Mutations in a nanobody designed against an enoyl reductase domain-containing protein

The target is an enoyl reductase (ER) domain-containing protein from Alphaproteobacteria.

Target sequence: MKGMTVEYLLNRTHKVQPGEDVLFWAASGGVGQLAGQWGRHLGARMIGVTSGPENCAAILKLGYADAIDRKREDVAARVRELTGGKGVSVVYDSVGAASFEASIKSLARYGLFVSFGATTGEAPPVPPSLLQKSGSLYFTRPTLADYVADRADLLASAAAVFDLVARGVLSVNINQRFPLAEVAAAHRALESGQTTGSTVLIP

Starting nanobody, numbered sequentially along the chain: QVQLQESGGGLVQPGGSLRLSCAASGSTFSEYDMGWYRQPPGKQREWVATIKFNGWITYADSVKGRFAISRDNAKNTVYLQMNDLKPEDTAVYYCNADLGRRDSWGQGTQVTVSS

In silico complex, binder last:
């Protein structure tokens, strides 16, 4: 689940490119830890937002190029400093209301705001004029369900996650191993062709 | 296309103040994100402050509280008010006009903070 969330965010909602500056909120959380590792693999400069010096140190070890402590720092100002005044091309924001203004201010002109969670409540309404006035921004609110609704997409996403785990690009902790194991079993079953016969279901 | 000309640099004692100006010509100034950058002696150019076309302002931590960026769209000019200057503020200061991934640079103006 968390691995497939990172997969669709960095590969499909927005195809992250080598050299790209990316802001990722909640970087010390489960999705954020995988995003840092995956983003580094893609060659992106991952900038993570978290709280406290211990969390900042931890995400730097996972692959974030920079860490911002939101309790001590102005996030938008730090993003500008880290990006040479330009801002980031994409923000991945799972926080919502509390982070909305900082996320908008961190974006470069033509940047993409990806709202994929709302742990502090929904972001404020986003009138079209705000996007125009903030630099012709793009805004999306994706959901994993849409990105894996097609079974082929689900299996491809799972395969991408397992490939990176197998190659040692992603390290998973115990809190995430169950989703990967379930997806691996489904992937192997599909590859083996176990769907070739009639199935009689006896309750 | 925009052409930029900085002015207002000079020699000042620590604790002093200077106001830099950057005049823009040849294009629609109000649509640009305007910025100040500086290049200290022997170092790479670093970002100082930005004022976006919509009026939003950000500062580097090293200058926050001491420097103030502003713009006057009627005069096609951006300013940097520099207060409480320190020797580490010594640099060539550059104006930047940005329309996204394309930008223009001024020639720079020298600021020297020394006793």
């Amino acid at each position: 689940m968390k691995g497939m969330t990172v997969e669709y965010l960095l590969n499909r909602t927005h195809k992250v490119q080598p050299g790209e500056d990316v802001l990722f909120w909640a970087a010390s959380g489960g999705v954020g830890q995988l995003a840092g590792q995956w983003g580094r693999h893609l060659g992106a400069r991952m900038i993570g937002v978290t709280s406290g010096p211990e969390n900042c140190a931890a995400i730097l070890k996972l692959g974030y190029a920079d860490a911002i402590d939101r309790k001590r720092e102005d996030v938008a100002a730090r993003v500008r400093e880290l990006t040479g005044g330009k801002g980031v091309s994409v923000v991945y924001d799972s926080v919502g209301a509390a982070s909305f203004e900082a996320s908008i201010k961190s974006l470069a002109r033509y940047g993409l705001f990806v709202s994929f969670g709302a742990t502090t409540g929904e972001a404020p309404p986003v009138p079209p004029s705000l996007l125009q006035k903030s630099g012709s921004l793009y805004f999306t609110r994706p959901t994993l369900a849409d990105y894996v609704a097609d079974r082929a997409d689900l299996l491809a996403s799972a395969a991408a996650v397992f490939d990176l785990v197998a190659r040692g690009v992603l390290s998973v902790n115990i809190n995430q191993r169950f989703p990967l194991a379930e997806v691996a079993a489904a992937h192997r079953a599909l590859e083996s062709g176990q769907t070739t016969g009639s199935t009689v279901l006896i309750p | 296309q925009v052409q930029l000309q900085e002015s207002g640099g000079g020699l000042v004692q620590p604790g002093g103040s200077l106001r830099l100006s950057c005049a823009a010509s040849g294009s629609t100034f109000s649509e640009y994100d305007m910025g100040w950058y500086r290049q200290p002696p022997g170092k790479q150019r670093e970002w100082v402050a930005t004022i976006k076309f919509n009026g939003w302002i950000t500062y580097a931590d090293s200058v926050k509280g001491r420097f103030a960026i502003s713009r006057d769209n009627a005069k096609n000019t951006v300013y940097l008010q520099m207060n409480d200057l320190k020797p580490e503020d010594t640099a060539v200061y550059y104006c930047n006009a940005d329309l996204g991934r394309r930008d223009s640079w001024g020639q720079g103006t020298q600021v020297t903070v020394s006793s």

All structures and binding effects described here are computed predictions, not experimental measurements.

Design 1. I57T replaces nanobody Ile57, a CDR2 residue with no steady target contact. The predicted effect on binding is detrimental, and the starting design remains the running best. The variant has no reliable pose, a result the contacts do not explain.

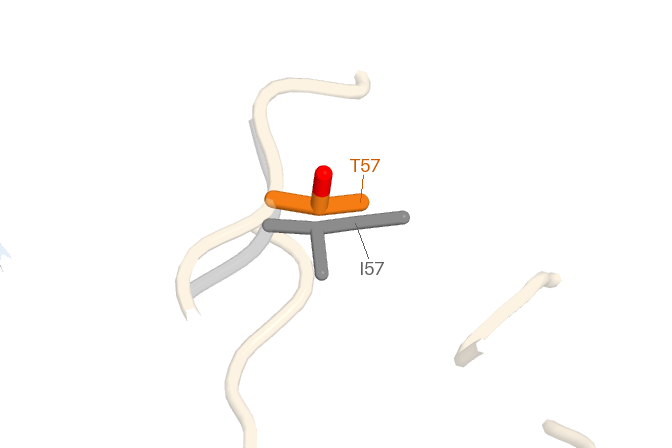
I57T, with no target residue close enough to draw; close-ups show old side chains in gray, new ones in orange and target residues in blue. Each close-up shows one of several predicted models, with close polar atoms joined by dashes; the text counts only contacts that most of the models share.

Design 2. D98E lengthens CDR3 Asp98, which lies against target Lys86 and forms a salt bridge with it. With this mutation, affinity will probably fall sharply, so it is dropped. No dependable complex emerges. Since the charge is unchanged, the extra methylene may misplace the carboxylate.

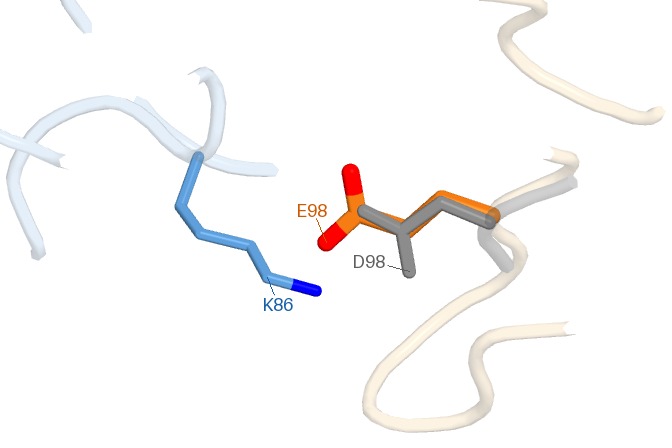
D98E beside target Lys86.

Design 3. D33Y removes a CDR1 salt bridge to target Arg109, while W56F shrinks a CDR2 ring that rests on target Ile104, Lys105 and Ser134. Applied to the running best, the pair is predicted to strongly disfavor binding and is discarded. The nanobody cannot be placed with confidence. Lost charge pairing, reduced packing or both could be responsible.

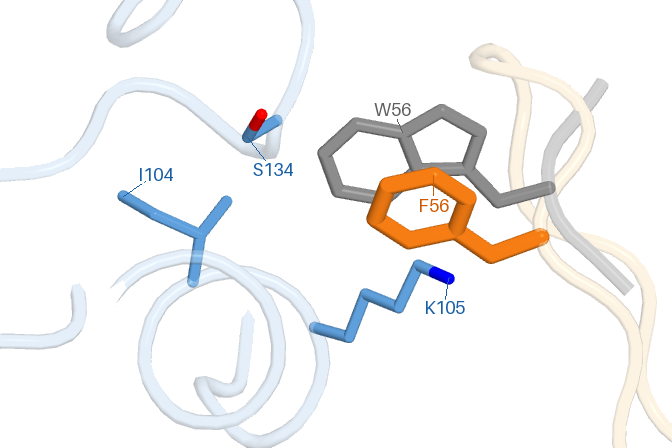
W56F with target Ile104, Lys105 and Ser134.

Design 4. K52M and Y59I alter CDR2, where Lys52 sits near the like-charged target Arg80 and Tyr59 grazes target Ala77. The computed effect is favorable, making this the running best. Met52 lightly touches Arg80 and Ser134, Ile59 still grazes Ala77, and nanobody Trp56 loses its packing on Ser134. Relief of charge repulsion is a plausible cause, although neither mutation is tested alone.

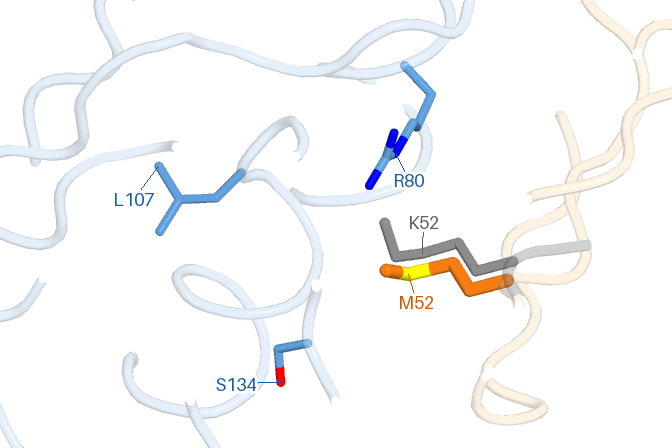
K52M with target Arg80, Leu107 and Ser134.

Design 5. I57L changes the branching of Ile57, which now brushes target Lys105. Affinity will probably stay about the same, and design 4 is retained. Leu57 makes no steady contact, suggesting that this side chain contributes little directly.

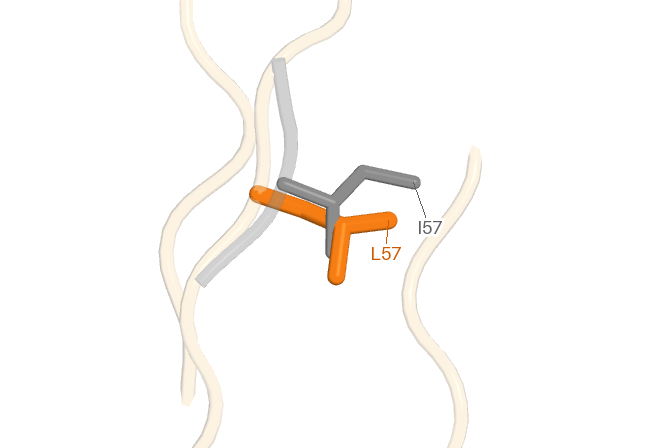
I57L, with no target residue near enough to draw.

Design 6. N54Q extends CDR2 Asn54, which hydrogen-bonds to the backbone of target Lys133, and W56F replaces the indole lying on target Ile104, Lys105 and Leu130. Together they are predicted to weigh heavily against binding and are not kept. No reliable pose results. The longer amide may overshoot its partner, or the smaller ring may cover too little surface.

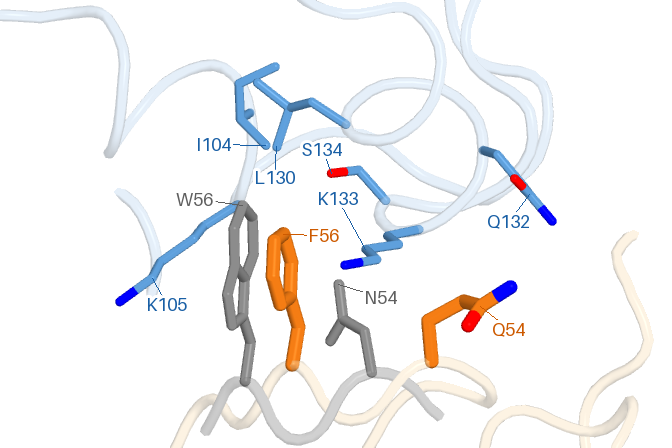
N54Q and W56F with target Ile104, Lys105, Leu130, Gln132, Lys133 and Ser134.

Design 7. N54E puts an acid in place of the amide bonded to the target Lys133 backbone. The modelled effect is detrimental, so design 4 stands. Glu54 packs against Lys133 without that bond, probably because a carboxylate cannot donate one. Nanobody Trp56 gains packing and a hydrogen bond with target Ser134, but Phe53 loses its packing on Lys133 and Ser134, and Asp61 approaches the like-charged target Asp74.

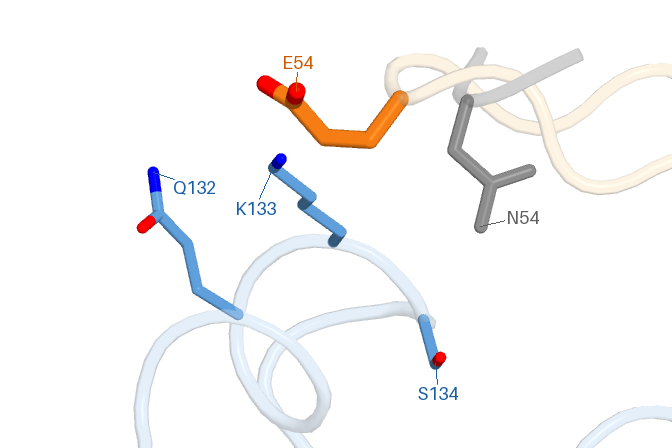
N54E with target Gln132, Lys133 and Ser134.

Design 8. N54K gives the same hydrogen-bonding position a positive charge, and L99S replaces a CDR3 leucine that skims target Arg109 and Tyr110. Affinity will probably decrease, and both are set aside. Ser99 keeps those faint contacts, while Lys54 only packs on Lys133. Nanobody Phe53 and Asp61 undergo the same contact changes as in design 7. The resemblance implicates the lost hydrogen bond, though L99S may contribute.

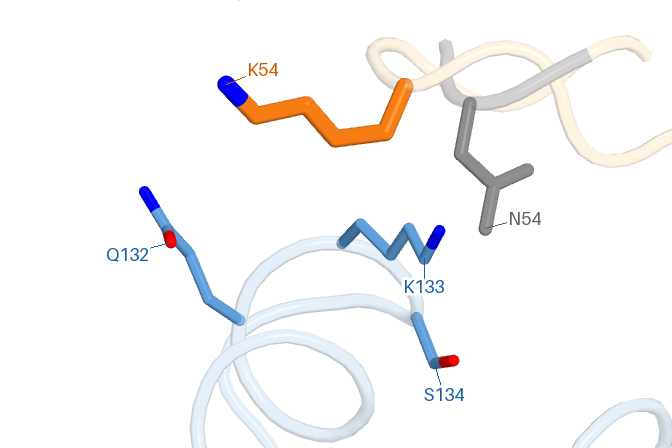
N54K with target Gln132, Lys133 and Ser134.

Design 9. I59H replaces a residue in marginal contact with target Ala77, and D103Y removes a CDR3 salt bridge to target Lys86. Applied to the running best, they are expected to strongly disfavor binding, and neither is adopted. The pose becomes uncertain. Loss of the ion pair is the likelier cause, but the mutations are not separated.

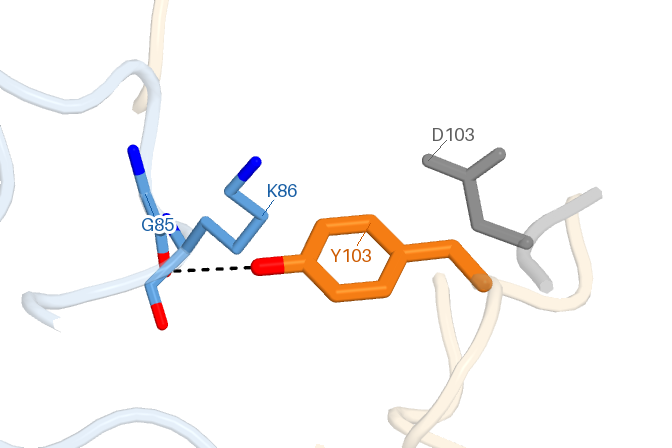
D103Y with target Gly85 and Lys86.

Design 10. N54Y substitutes an aromatic ring for the amide that bonds to target Lys133. The predicted effect is severely detrimental, leaving design 4 in place. No trustworthy pose is found; tyrosine is probably unable to reproduce the short-range backbone bond.

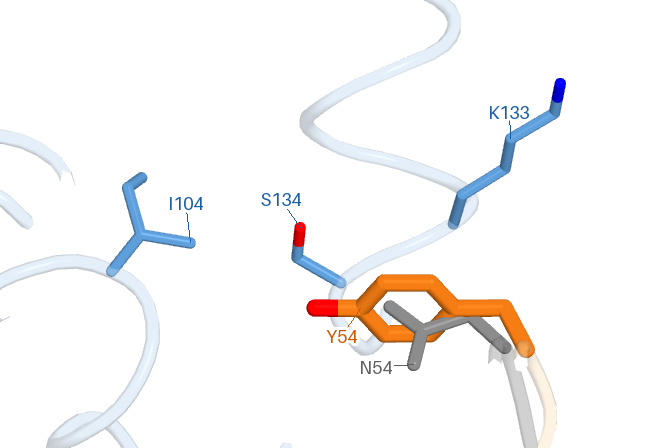
N54Y laid onto the earlier design's pose, with target Ile104, Lys133 and Ser134.

Design 11. I57E introduces a charge where Ile57 just reaches target Lys105. Affinity is expected to hold roughly steady, and the running best is unchanged. Glu57 finds no lasting partner, so a nearby lysine evidently does not guarantee a salt bridge.

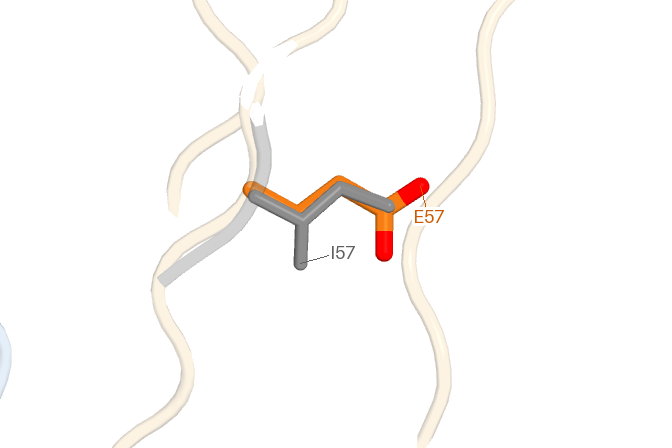
I57E, with no target residue within drawing range.

Design 12. D33N neutralizes the partner of target Arg109, and W56F trims the ring contacting target Ile104, Lys105 and Leu130. The combination is predicted to greatly disfavor binding and is discarded. The complex has no well-defined pose. W56F is common to three heavy losses, which casts suspicion on it, but each also alters a polar contact.

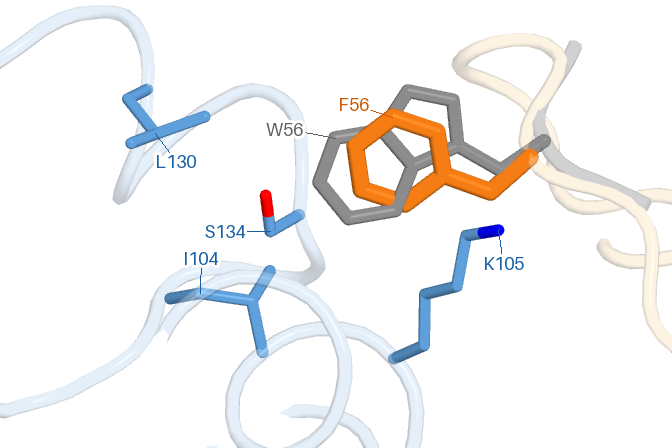
W56F with target Ile104, Lys105, Leu130 and Ser134.

Design 13. N54T exchanges the amide bonded to target Lys133 for a short, branched alcohol. The computed effect is strongly detrimental, and design 4 is kept. No convincing pose forms. Acidic, basic, aromatic and small polar replacements all fare worse, suggesting a need for asparagine's particular reach and geometry.

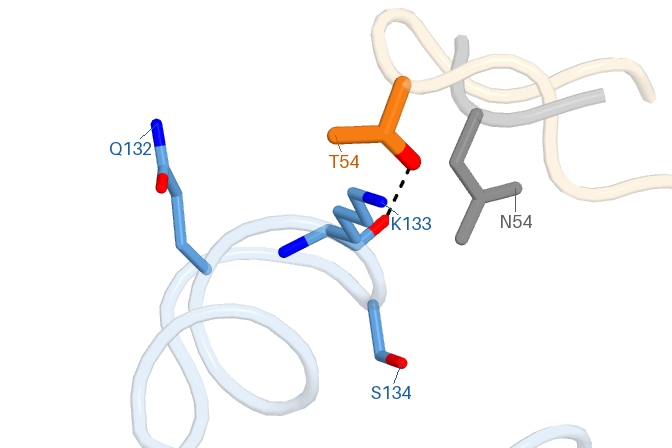
N54T with target Gln132, Lys133 and Ser134.

Design 14. F53A removes a CDR2 ring that lies across target Arg109, Lys133, Ser134 and Gly135. Affinity will probably increase greatly, and this becomes the running best. Ala53 packs only on Lys133, but nanobody Met52 now packs on target Lys105 and Ser134, and Asn54 gains a hydrogen bond to Ser134. Despite its contacts, the ring may have kept its neighbors from seating closely.

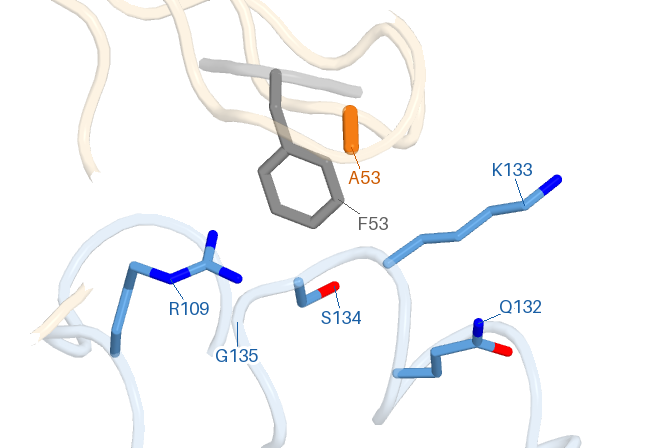
F53A with target Arg109, Gln132, Lys133, Ser134 and Gly135.

Design 15. T58I replaces CDR2 Thr58, which rests on target Ala76 and Ala77, and D98Q neutralizes Asp98, which by now packs on target Arg109 rather than pairing with Lys86. Applied to the running best, the pair is predicted to favor binding and is carried forward. Ile58 keeps both alanine contacts and adds target Arg80 and Lys105, while Gln98 only grazes target Gly85 and Arg109. Nanobody Tyr37 gains a hydrogen bond to the target Gly84 backbone, and Ala53 loses its packing on Lys133. Broader nonpolar packing may explain the gain, though neither mutation is isolated.

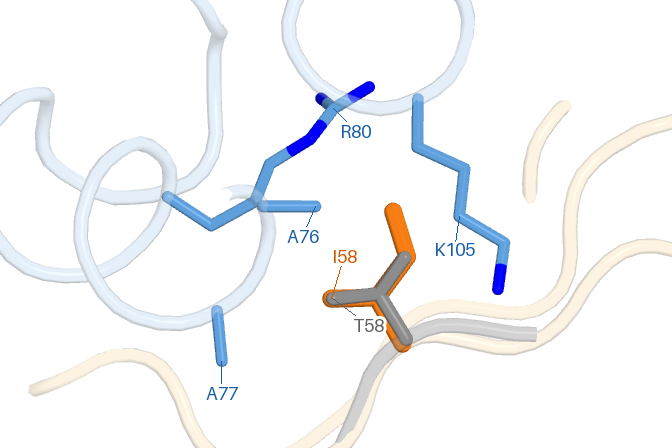
T58I with target Ala76, Ala77, Arg80 and Lys105.

Design 15 is the best overall, carrying K52M, F53A, T58I, Y59I and D98Q. Its interface is confidently modelled, and it is predicted to bind far better than the starting design.

Final sequence: QVQLQESGGGLVQPGGSLRLSCAASGSTFSEYDMGWYRQPPGKQREWVATIMANGWIIIADSVKGRFAISRDNAKNTVYLQMNDLKPEDTAVYYCNAQLGRRDSWGQGTQVTVSS

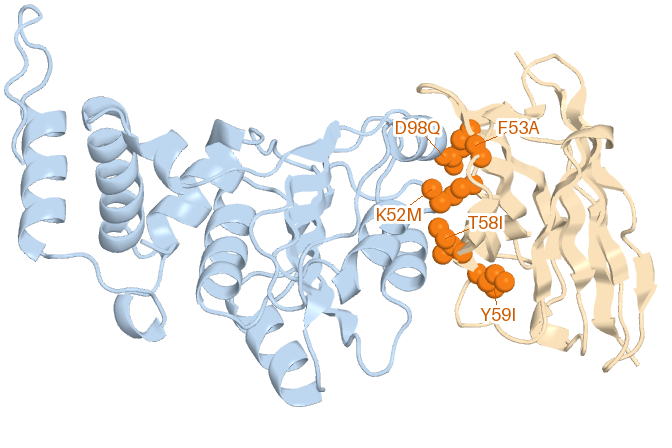
The final complex, with the target pale blue, the nanobody pale orange and side chains that differ from the start as orange spheres.

Against this target, the predictions favor a closely seated CDR2: a small residue at 53, asparagine at 54 bonding to target Lys133 and Ser134, and nonpolar side chains at 52, 56 and 58. Met52 packs on target Lys105 and Ser134, Trp56 on Glu101, Ile104, Lys105 and Leu130, and Ile58 on Ala76, Ala77, Arg80 and Lys105. Position 57 bonds to Lys105 through its backbone and tolerates leucine or glutamate, though threonine fares worse in the starting design.

Around this core, the predictions favor keeping the salt bridges from nanobody Asp33, Asp103 and Lys64 to target Arg109, Lys86 and Asp74, respectively. Framework Tyr37 and Trp47 cover the target's Gly84–Gly85 loop and adjoining helix, and CDR3 Arg101 packs on target Tyr110. The models argue against phenylalanine at 53, replacing Asn54 and glutamate at 98. On the weaker evidence of paired mutations, they also discourage a positive charge at 52, a smaller ring at 56 and loss of the acids at 33 and 103.